User: Immunity 53 family protein from Chitinophagaceae offers a binder a mixed surface: a patch of beta strands where tryptophan, tyrosine and valine side chains lie close to glutamates, a lysine and an arginine. A binder has to cover the greasy parts without stranding charges, its own or the target's. Here are the two chains.
Target sequence: MISWIEQWFFENCDGYWEHENSISIQTSDNPGWIVEIDLSNTQLQDLSIPYSVIEISDRDWIGYSVVNKKFTGVGDIFKLEKIIELFKTLVDKYTGFQ
Starting binder, 92 residues: SPRSPLERFLRRLDGADIMLARLPADVSDEDFDEQRDAAVEILKAAADGLSLEEVRVARRMVEAAGDARYALDLLDKIEDYVAERDARRAAQ

In silico complex, binder last:
Amino acid sequence: MISWIEQWFFENCDGYWEHENSISIQTSDNPGWIVEIDLSNTQLQDLSIPYSVIEISDRDWIGYSVVNKKFTGVGDIFKLEKIIELFKTLVDKYTGFQ
Amino acid sequence: SPRSPLERFLRRLDGADIMLARLPADVSDEDFDEQRDAAVEILKAAADGLSLEEVRVARRMVEAAGDARYALDLLDKIEDYVAERDARRAAQ
Repeated sequence: MISWIEQWFFENCDGYWEHENSISIQTSDNPGWIVEIDLSNTQLQDLSIPYSVIEISDRDWIGYSVVNKKFTGVGDIFKLEKIIELFKTLVDKYTGFQ
Repeated sequence: SPRSPLERFLRRLDGADIMLARLPADVSDEDFDEQRDAAVEILKAAADGLSLEEVRVARRMVEAAGDARYALDLLDKIEDYVAERDARRAAQ
């Protein structure tokens, strides 16, 4: 997943985009992860997904939204990679990027 | 991972609070309301196995922590939902 997100960011770089768009990964106090990805001027910029939960298993889940050109994902301390996998799924579904 | 329905609900409540707090600063009122309403529906589903008293325990825990921005407003809607659910069940 780390190499995948590196490649996705690289493919969007054009000398201008990367100065206004970022990927942010932060810990939360609960504890857990908050992943925020700017989508402005990407193929995902018009995507709108209201706050949703994906049940990974009976006890494992991720919360996410895509609103106003921003992906936000939240999960517990073992969900960082799974949040990035979810983002990859959205990219694969809506853009054809591999 | 969560050990109980109440613990699972609290984690969903916290996730919803974080999500609403992280919406872009320029989000419209309409888009914010849509996200809040989506969060409420998720929390209703998570509250399905809880009694009203357990939801009130969750409120007391959020109040004691003192750092929530939206969780108490969300809990207002969840308490109403659970109370209405219980009233319907008692009427059957």
How does the binder meet that surface, and how far can the answers be trusted?

Expert: Helices 1 and 2 and the loop between them do most of the work. On helix 1, Met19 sits among the target's Tyr51, Tyr64, Ser65, Thr72 and Val74, while Arg22 pairs with Glu36 and Arg12 with Glu55. In the loop, Leu23 touches Val67. On helix 2, Ala38, Ala39 and Ile42 line up along Tyr51. All of this is computed, not measured: the structures are predicted, and each change in binding is a structure prediction model's interface score for that variant. Every variant carries two mutations, so credit or blame is usually shared.

User: Start with R11Q+K77Y. Arg11 is on helix 1, near the target's Asn30 and Trp61; Lys77 is on helix 4, away from the interface. What happens?

Expert: This variant is more likely to bind, by the model, and becomes the template. Arg11 makes only marginal contact with Asn30 and Trp61, whereas Gln11 lies against Trp61. A neutral, polar side chain may suit the edge of that aromatic ring better than a full charge. Tyr77 touches nothing on the target, so its share is unclear. The binder's Arg3 also no longer sits near the target's Arg59, which removes a like-charge pair.

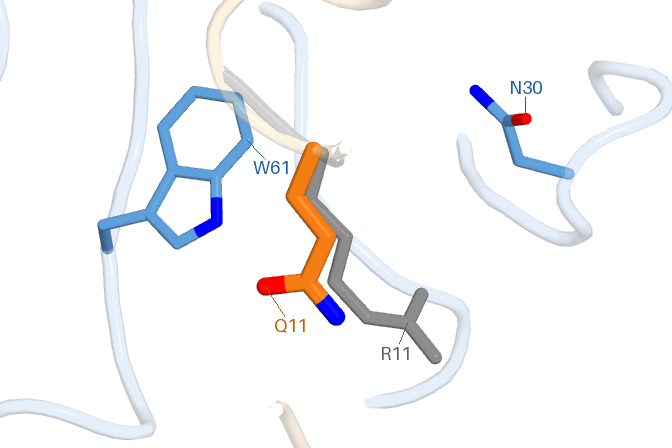
R11Q beside the target's Asn30 and Trp61, with the old side chain in gray, the new one in orange and the target's residues in blue. Here and below, any dashes link polar atoms that lie close in one sampled model; the text follows the consensus of the predictions, so the two can differ.

User: Next is L23E+E34N. Leu23 is in the loop after helix 1, against Val67, and Glu34 is on helix 2, against Pro50. How does the pair do?

Expert: It ranks far lower, so the template stays. Leu23 rests on Val67; Glu23 has only slight contact with Val67 and Asn68. Asn34 likewise loses most of its hold on Pro50. Gln35 shifts from Pro50 to Tyr51 and gains a hydrogen bond to Ser65, but that does not make up the loss. A likely reason is that a charged side chain is a poor partner for valine, though the two mutations are not separated.

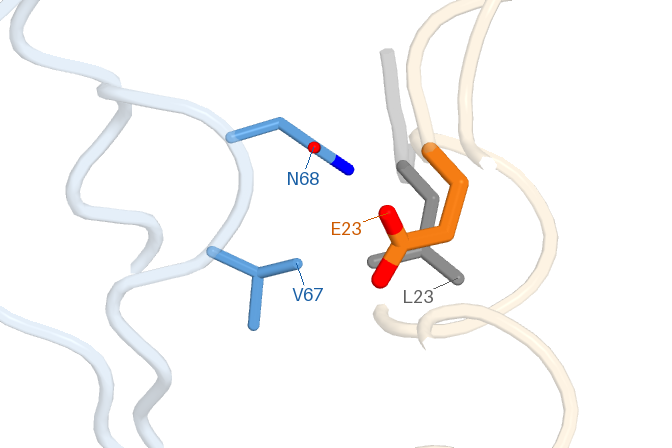
L23E beside the target's Val67 and Asn68.

User: What about R22H+A39L? Arg22 is near the end of helix 1, and Ala39 is on helix 2 against Tyr51.

Expert: The complex is predicted to be strongly destabilized, and neither mutation is kept. In the template, Arg22 does several jobs: a salt bridge with Glu36, a hydrogen bond to Gln26, contact with Ile34, and a hydrogen bond from its own backbone to Lys70. With the variant, the model no longer settles on a placement for the binder, so there are no new contacts to read. Histidine is shorter and mostly uncharged at neutral pH, so it probably pairs less well with Glu36. The larger Leu39 may also contribute.

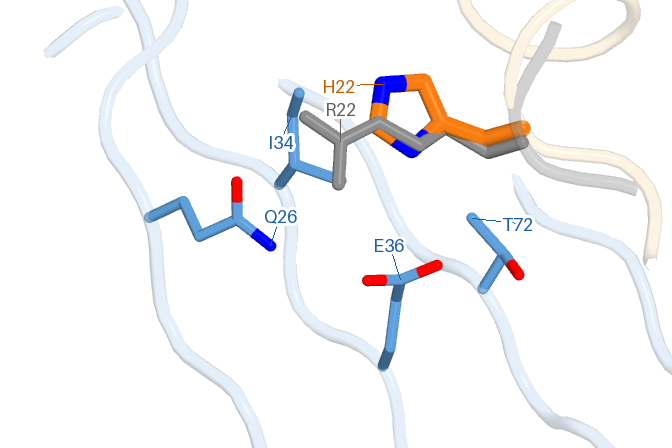
R22H beside the target's Gln26, Ile34, Glu36 and Thr72.

User: Now M19K+D26S. Met19 sits mid-interface on helix 1; Asp26, in the following loop, hydrogen-bonds to Asn68.

Expert: This variant is much less likely to bind, by the model, and the template is unchanged. Met19 touches Tyr51, Tyr64, Ser65, Thr72 and Val74, a largely greasy setting in which lysine's charge is probably costly. Ser26 is shorter than aspartate and may not reach Asn68. The binder's position is too uncertain to show which change matters more.

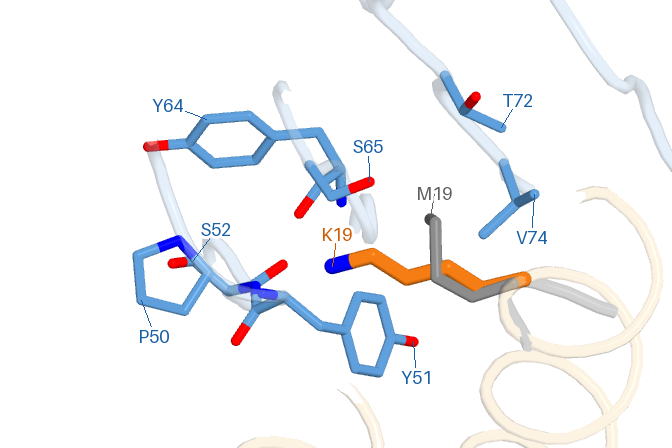
M19K, laid onto the template's pose, among the target's Tyr51, Tyr64, Ser65, Thr72 and Val74.

User: Consider R12I+Q35N. On helix 1, Arg12 bridges to Glu55 and lies on Trp61 and Val53. On helix 2, Gln35 touches Pro50 and Val67, and its side chain hydrogen-bonds to the backbone of Tyr51.

Expert: The ranking hardly moves, and the template is kept. Ile12 gives up the salt bridge and the touch on Val53 but stays on Trp61. Asn35 keeps Pro50 and the hydrogen bond to Tyr51's backbone; it loses Val67, which the binder's Pro24 now covers. The simplest inference is that the retained contacts roughly balance the lost ones.

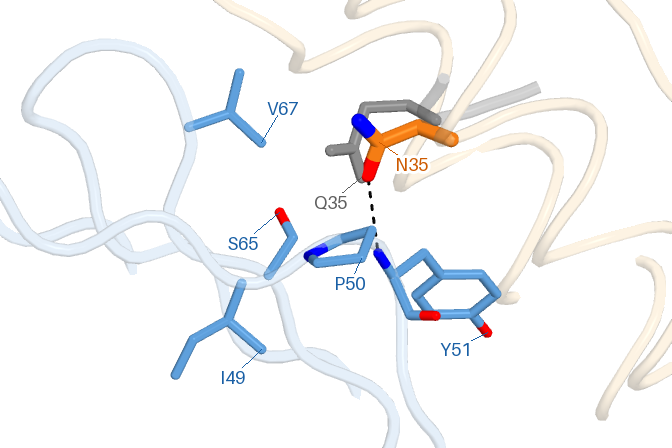
Q35N beside the target's Pro50, Tyr51 and Val67.

User: A16R+R22K places an arginine on helix 1 where Ala16 just grazes Tyr51, and swaps Arg22 for the other common basic residue. What is the result?

Expert: It ranks far lower, and the template stands. Lysine keeps the positive charge at position 22, but it has a single amine in place of arginine's broad, multi-pronged head, so it may not serve both Glu36 and Gln26. Arg16 also adds bulk and charge close to Tyr51. The model finds no dependable placement, so the two effects cannot be told apart.

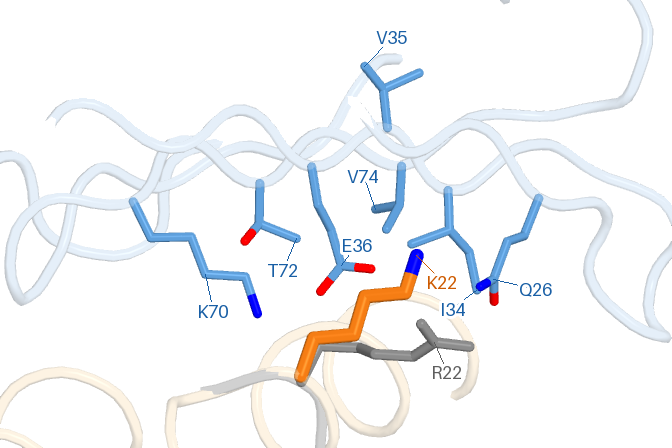
R22K, laid onto the template's pose, beside the target's Gln26, Ile34, Glu36 and Lys70.

User: And M19W+I42N? Met19 is the mid-interface residue on helix 1, and Ile42, on helix 2, touches Tyr51, Ser52 and Val53.

Expert: The complex is again predicted to be much less stable, and nothing carries forward. Tryptophan is greasy, but it is also larger and more rigid than methionine, so it may not fit among Tyr51, Tyr64 and Thr72. Asn42 puts a polar group where isoleucine meets Val53. Either could be responsible, since the model gives no trustworthy pose.

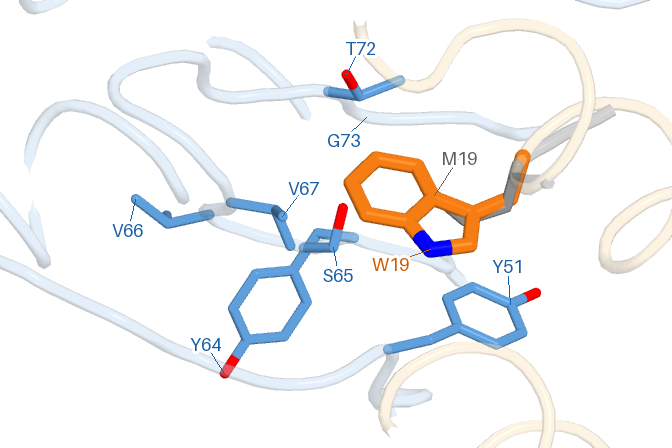
M19W, laid onto the template's pose, beside the target's Tyr51, Tyr64, Ser65 and Thr72.

User: Take G15F+G49P. Gly15 is on helix 1, skimming Tyr51, Trp61 and Val74; Gly49 is in a loop with no contact to the target.

Expert: This one ranks higher and becomes the new template, with both mutations carried forward. Glycine has no side chain to offer, while Phe15 reaches Asn30, Trp61, Val74 and Gly75. An aromatic ring next to Trp61 and Val74 is a plausible source of the gain. Pro49 still touches nothing; it might stiffen its loop, but the contacts cannot show that. Arg3 is back near Arg59, and Ile18 loses its touch on Val74.

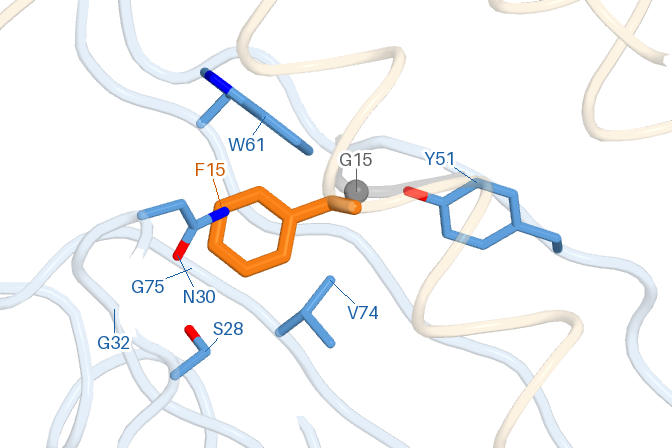
G15F beside the target's Asn30, Trp61, Val74 and Gly75.

User: Q11H+E34K revisits two positions. Gln11 now hydrogen-bonds to Trp61 as well as lying against it, and Glu34 is on Pro50. How does the variant fare?

Expert: It is less likely to bind, by the model, so the template is retained. His11 turns away from Trp61 to Asn30 and Asp76, giving up the hydrogen bond. Lys34 loses Pro50 altogether. The loss of those two contacts fits the lower rank, though their shares are unknown.

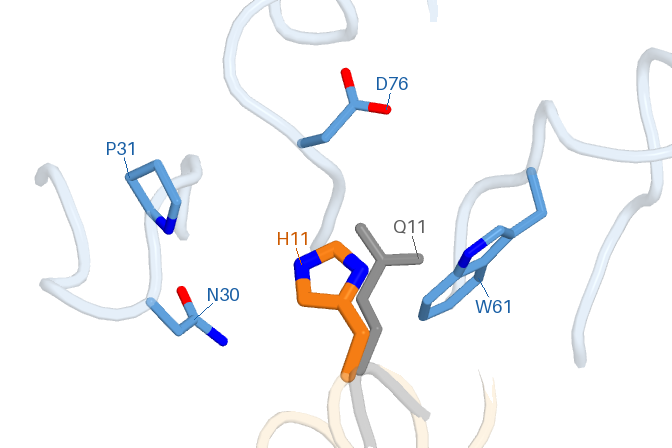
Q11H beside the target's Asn30, Trp61 and Asp76.

User: What if both arginines on helix 1 become acidic, in R12E+R22E? Arg12 faces Glu55, and Arg22 faces Glu36.

Expert: The predicted binding falls sharply, and the template stays. Each mutation replaces an attractive pair with two negative charges facing each other, glutamate against Glu55 and glutamate against Glu36. Repulsion is the natural inference. The model no longer places the binder with any assurance, and the variant does not divide the damage between the two sites.

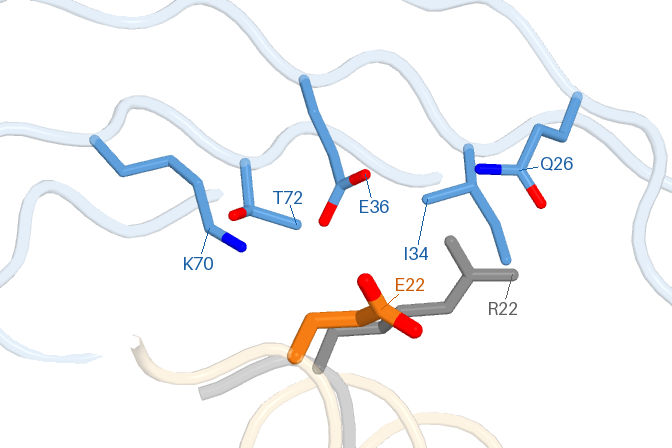
R22E beside the target's Gln26, Ile34, Glu36 and Lys70.

User: P2W+Q35Y brings in two aromatics. Pro2, near the start of the chain, hydrogen-bonds through its backbone to Arg59; Gln35 is on helix 2 over Pro50 and Val67.

Expert: It ranks far lower, and neither aromatic is kept. Tyr35 is bulkier than glutamine and may crowd the space by Pro50 and Val67, as well as giving up the side-chain hydrogen bond to Tyr51's backbone. Trp2 could also disturb the contact with Arg59. With no reliable pose, the cause remains open.

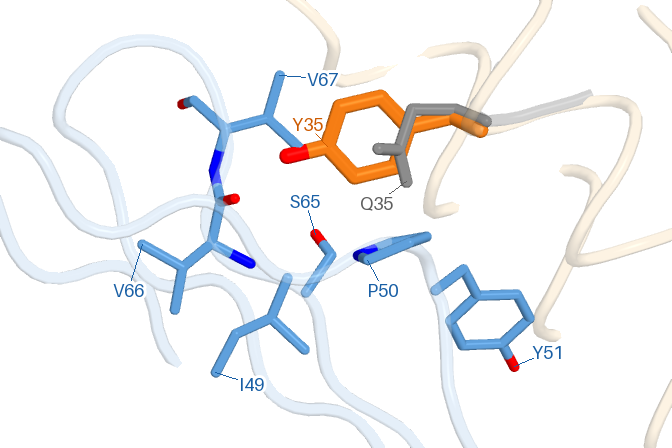
Q35Y, laid onto the template's pose, beside the target's Pro50, Tyr51 and Val67.

User: D14N+D31S removes two negative charges. Asp14 lies on Asn30 from helix 1, and Asp31, on helix 2, is at the fringe near Val67.

Expert: The model sees practically no difference, so the template is unchanged. Asn14 is almost the same size as aspartate and still lies on Asn30. Ser31 keeps the same faint contact with Val67. Arg3 moves away from Arg59 here, with no visible benefit. Neither charge appears essential, at least when both are removed together.

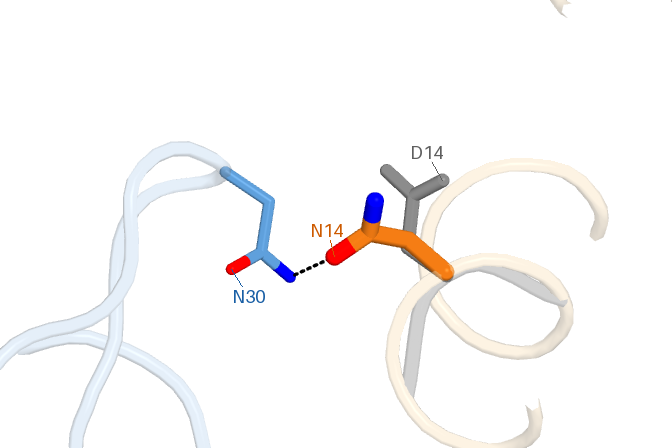
D14N beside the target's Asn30.

User: F15M+A38D changes the phenylalanine on helix 1 that touches Trp61 and Val74, and the alanine on helix 2 that lies against Pro50 and Tyr51. What does the model say?

Expert: It predicts a strongly destabilized complex, and the template holds. Methionine is still greasy but lacks the flat ring that Phe15 lays near Trp61. Asp38 puts a negative charge against Pro50 and Tyr51, which offer it no opposite charge. That looks like the harsher change, but this is a guess, because the predicted pose is unreliable.

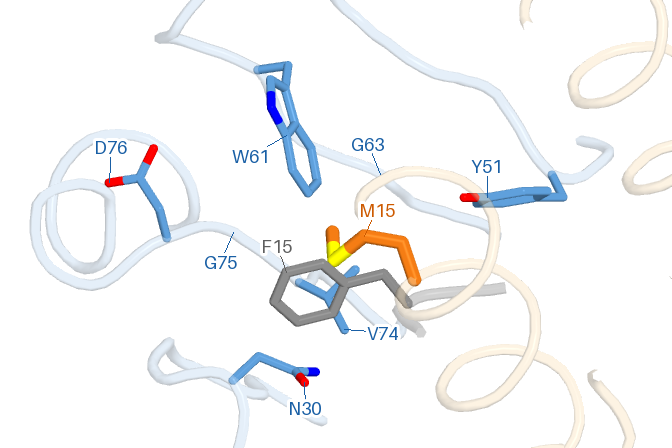
F15M beside the target's Asn30, Trp61, Val74 and Gly75.

User: Then A16P+A39G, two small-for-small swaps, on helix 1 and helix 2, both at positions that graze Tyr51.

Expert: Small as they look, they make the variant far less likely to bind, by the model, and they are dropped. The contacts being lost are slight, so they explain little. The backbone is a better suspect: proline inside a helix usually breaks its hydrogen bonding, and glycine makes a helix more flexible. The helices that carry the interface may no longer hold their shape.

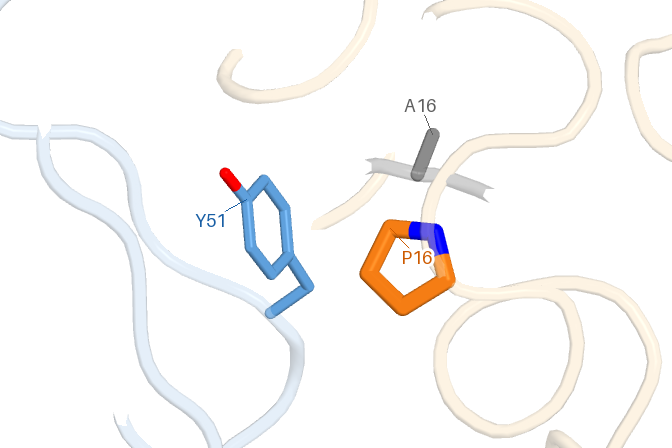
A16P beside the target's Tyr51.

User: A38F+A39F fills the same stretch of helix 2 with two large rings, facing Pro50 and Tyr51. Does the added surface help?

Expert: No, it ranks far lower, and the template keeps both alanines. Two phenylalanines probably need more room than the helix has where it lies close to Tyr51, and would push it away. The model offers no confident arrangement to check this against.

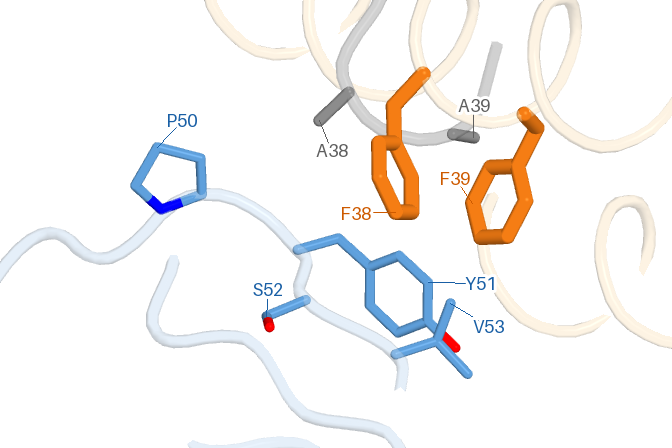
A38F and A39F beside the target's Pro50, Tyr51, Ser52 and Val53.

User: How about R3D+L23Y? Arg3, near the start of the chain, sits close to the target's Arg59, and Leu23 is the loop residue on Val67.

Expert: The rank drops steeply, and the template is kept. On charge alone, Asp3 should suit Arg59 better than arginine does, so the trouble may lie with Tyr23, which is larger and more polar than leucine beside Val67. That is only an inference, since the pose is too uncertain to confirm it.

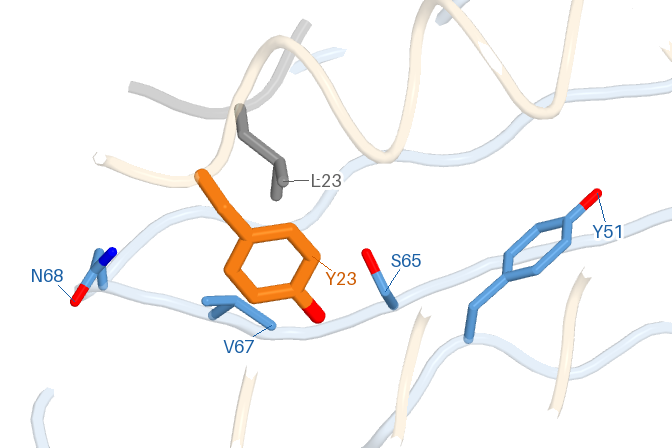
L23Y beside the target's Tyr51, Ser65, Val67 and Asn68.

User: S1F+Q35V puts a ring at the very start of the chain, near Arg59, and a greasy, branched residue at position 35 on helix 2. What follows?

Expert: The variant scores level with the template, which stays in place. Val35 keeps Val67 but loses Pro50 and the hydrogen bond to Tyr51's backbone. Phe1 adds no more than the fleeting touch on Arg59 that Ser1 had. Arg8's salt bridge with Glu55 and Met19's touch on Ser65 also go, as does the closeness of Arg3 to Arg59. Why these losses cost nothing overall is not clear from the contacts.

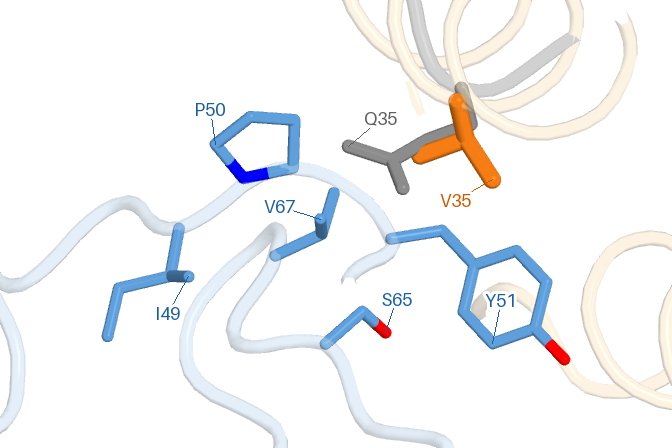
Q35V beside the target's Pro50, Tyr51 and Val67.

User: A25E+R69E adds two acidic residues in loops, at positions that do not touch the target. Does anything change?

Expert: Yes, the variant ranks higher and becomes the template, with both glutamates carried forward. The contacts do not explain it: neither position touches the target before or after. An effect on the binder's own fold or on longer-range charge is possible, but nothing here shows it.

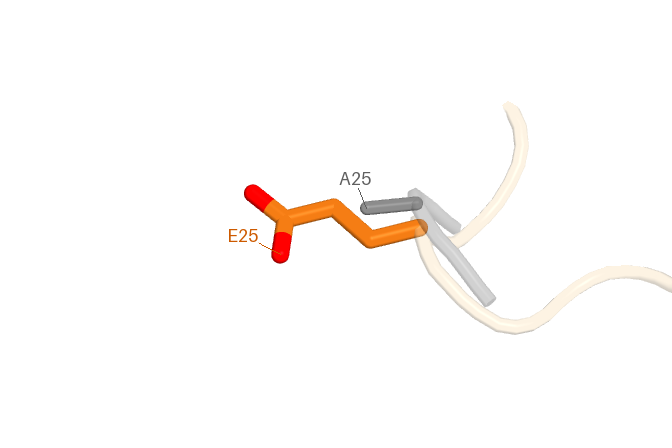
A25E in its loop, with no target residue close enough to be drawn.

User: And D31N+A38K? Asp31 is at the fringe of helix 2 near Val67, and Ala38 lies on Tyr51.

Expert: This variant is less likely to bind, by the model, so the template stands. Asn31 actually gains a hydrogen bond to Asn68, and Lys38 touches both Pro50 and Tyr51. More contacts do not bring a better rank here. Placing lysine's long, charged chain where alanine sat snugly is a plausible cost.

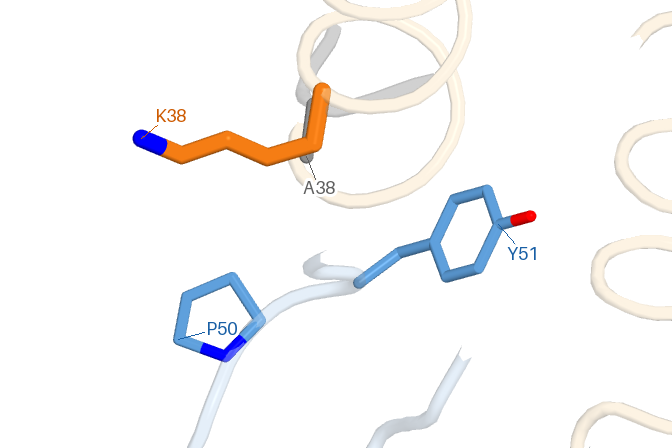
A38K beside the target's Pro50 and Tyr51.

User: Which design is best overall, then?

Expert: The best is the template carrying R11Q+K77Y, G15F+G49P and A25E+R69E. It ranks far higher than the starting binder, and its interface is predicted with confidence, though whether it really binds is unknown.
Best design: SPRSPLERFLQRLDFADIMLARLPEDVSDEDFDEQRDAAVEILKAAADPLSLEEVRVARRMVEAAGDAEYALDLLDYIEDYVAERDARRAAQ

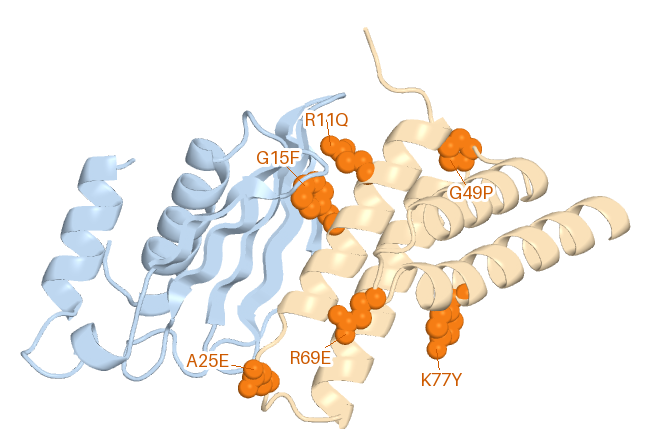
The whole complex, with the target in pale blue, the binder in pale orange and the side chains that differ from the start as orange spheres.

User: What does this target want from a binder?

Expert: The predictions favor an arginine at position 22, facing Glu36 and Gln26: histidine, lysine and glutamate all come out far worse, though each arrives with a second mutation. They favor a flexible, greasy methionine at 19, among Tyr51, Tyr64 and Val74, over lysine or tryptophan, and leucine at 23, on Val67, over glutamate or tyrosine. Those comparisons are paired too.

Along Tyr51, helix 2 seems to want small side chains. At 38, aspartate, phenylalanine and lysine all rank lower than alanine; at 39, so do leucine, glycine and phenylalanine. Near Trp61, glutamine at 11 and phenylalanine at 15 each arrive in a variant that ranks higher, with a partner that touches nothing.

Other positions look more forgiving. Position 35 accepts asparagine or valine, but the variant with tyrosine does badly. Position 12 tolerates isoleucine, while glutamate appears only in a variant that fares far worse. Asparagine is acceptable at 14.

What to avoid, then, is acidic residues facing Glu36 and Glu55, charge in the greasy center, bulk against Tyr51, and proline within helix 1. The gain from the loop glutamates is a reminder that the visible contacts do not account for everything.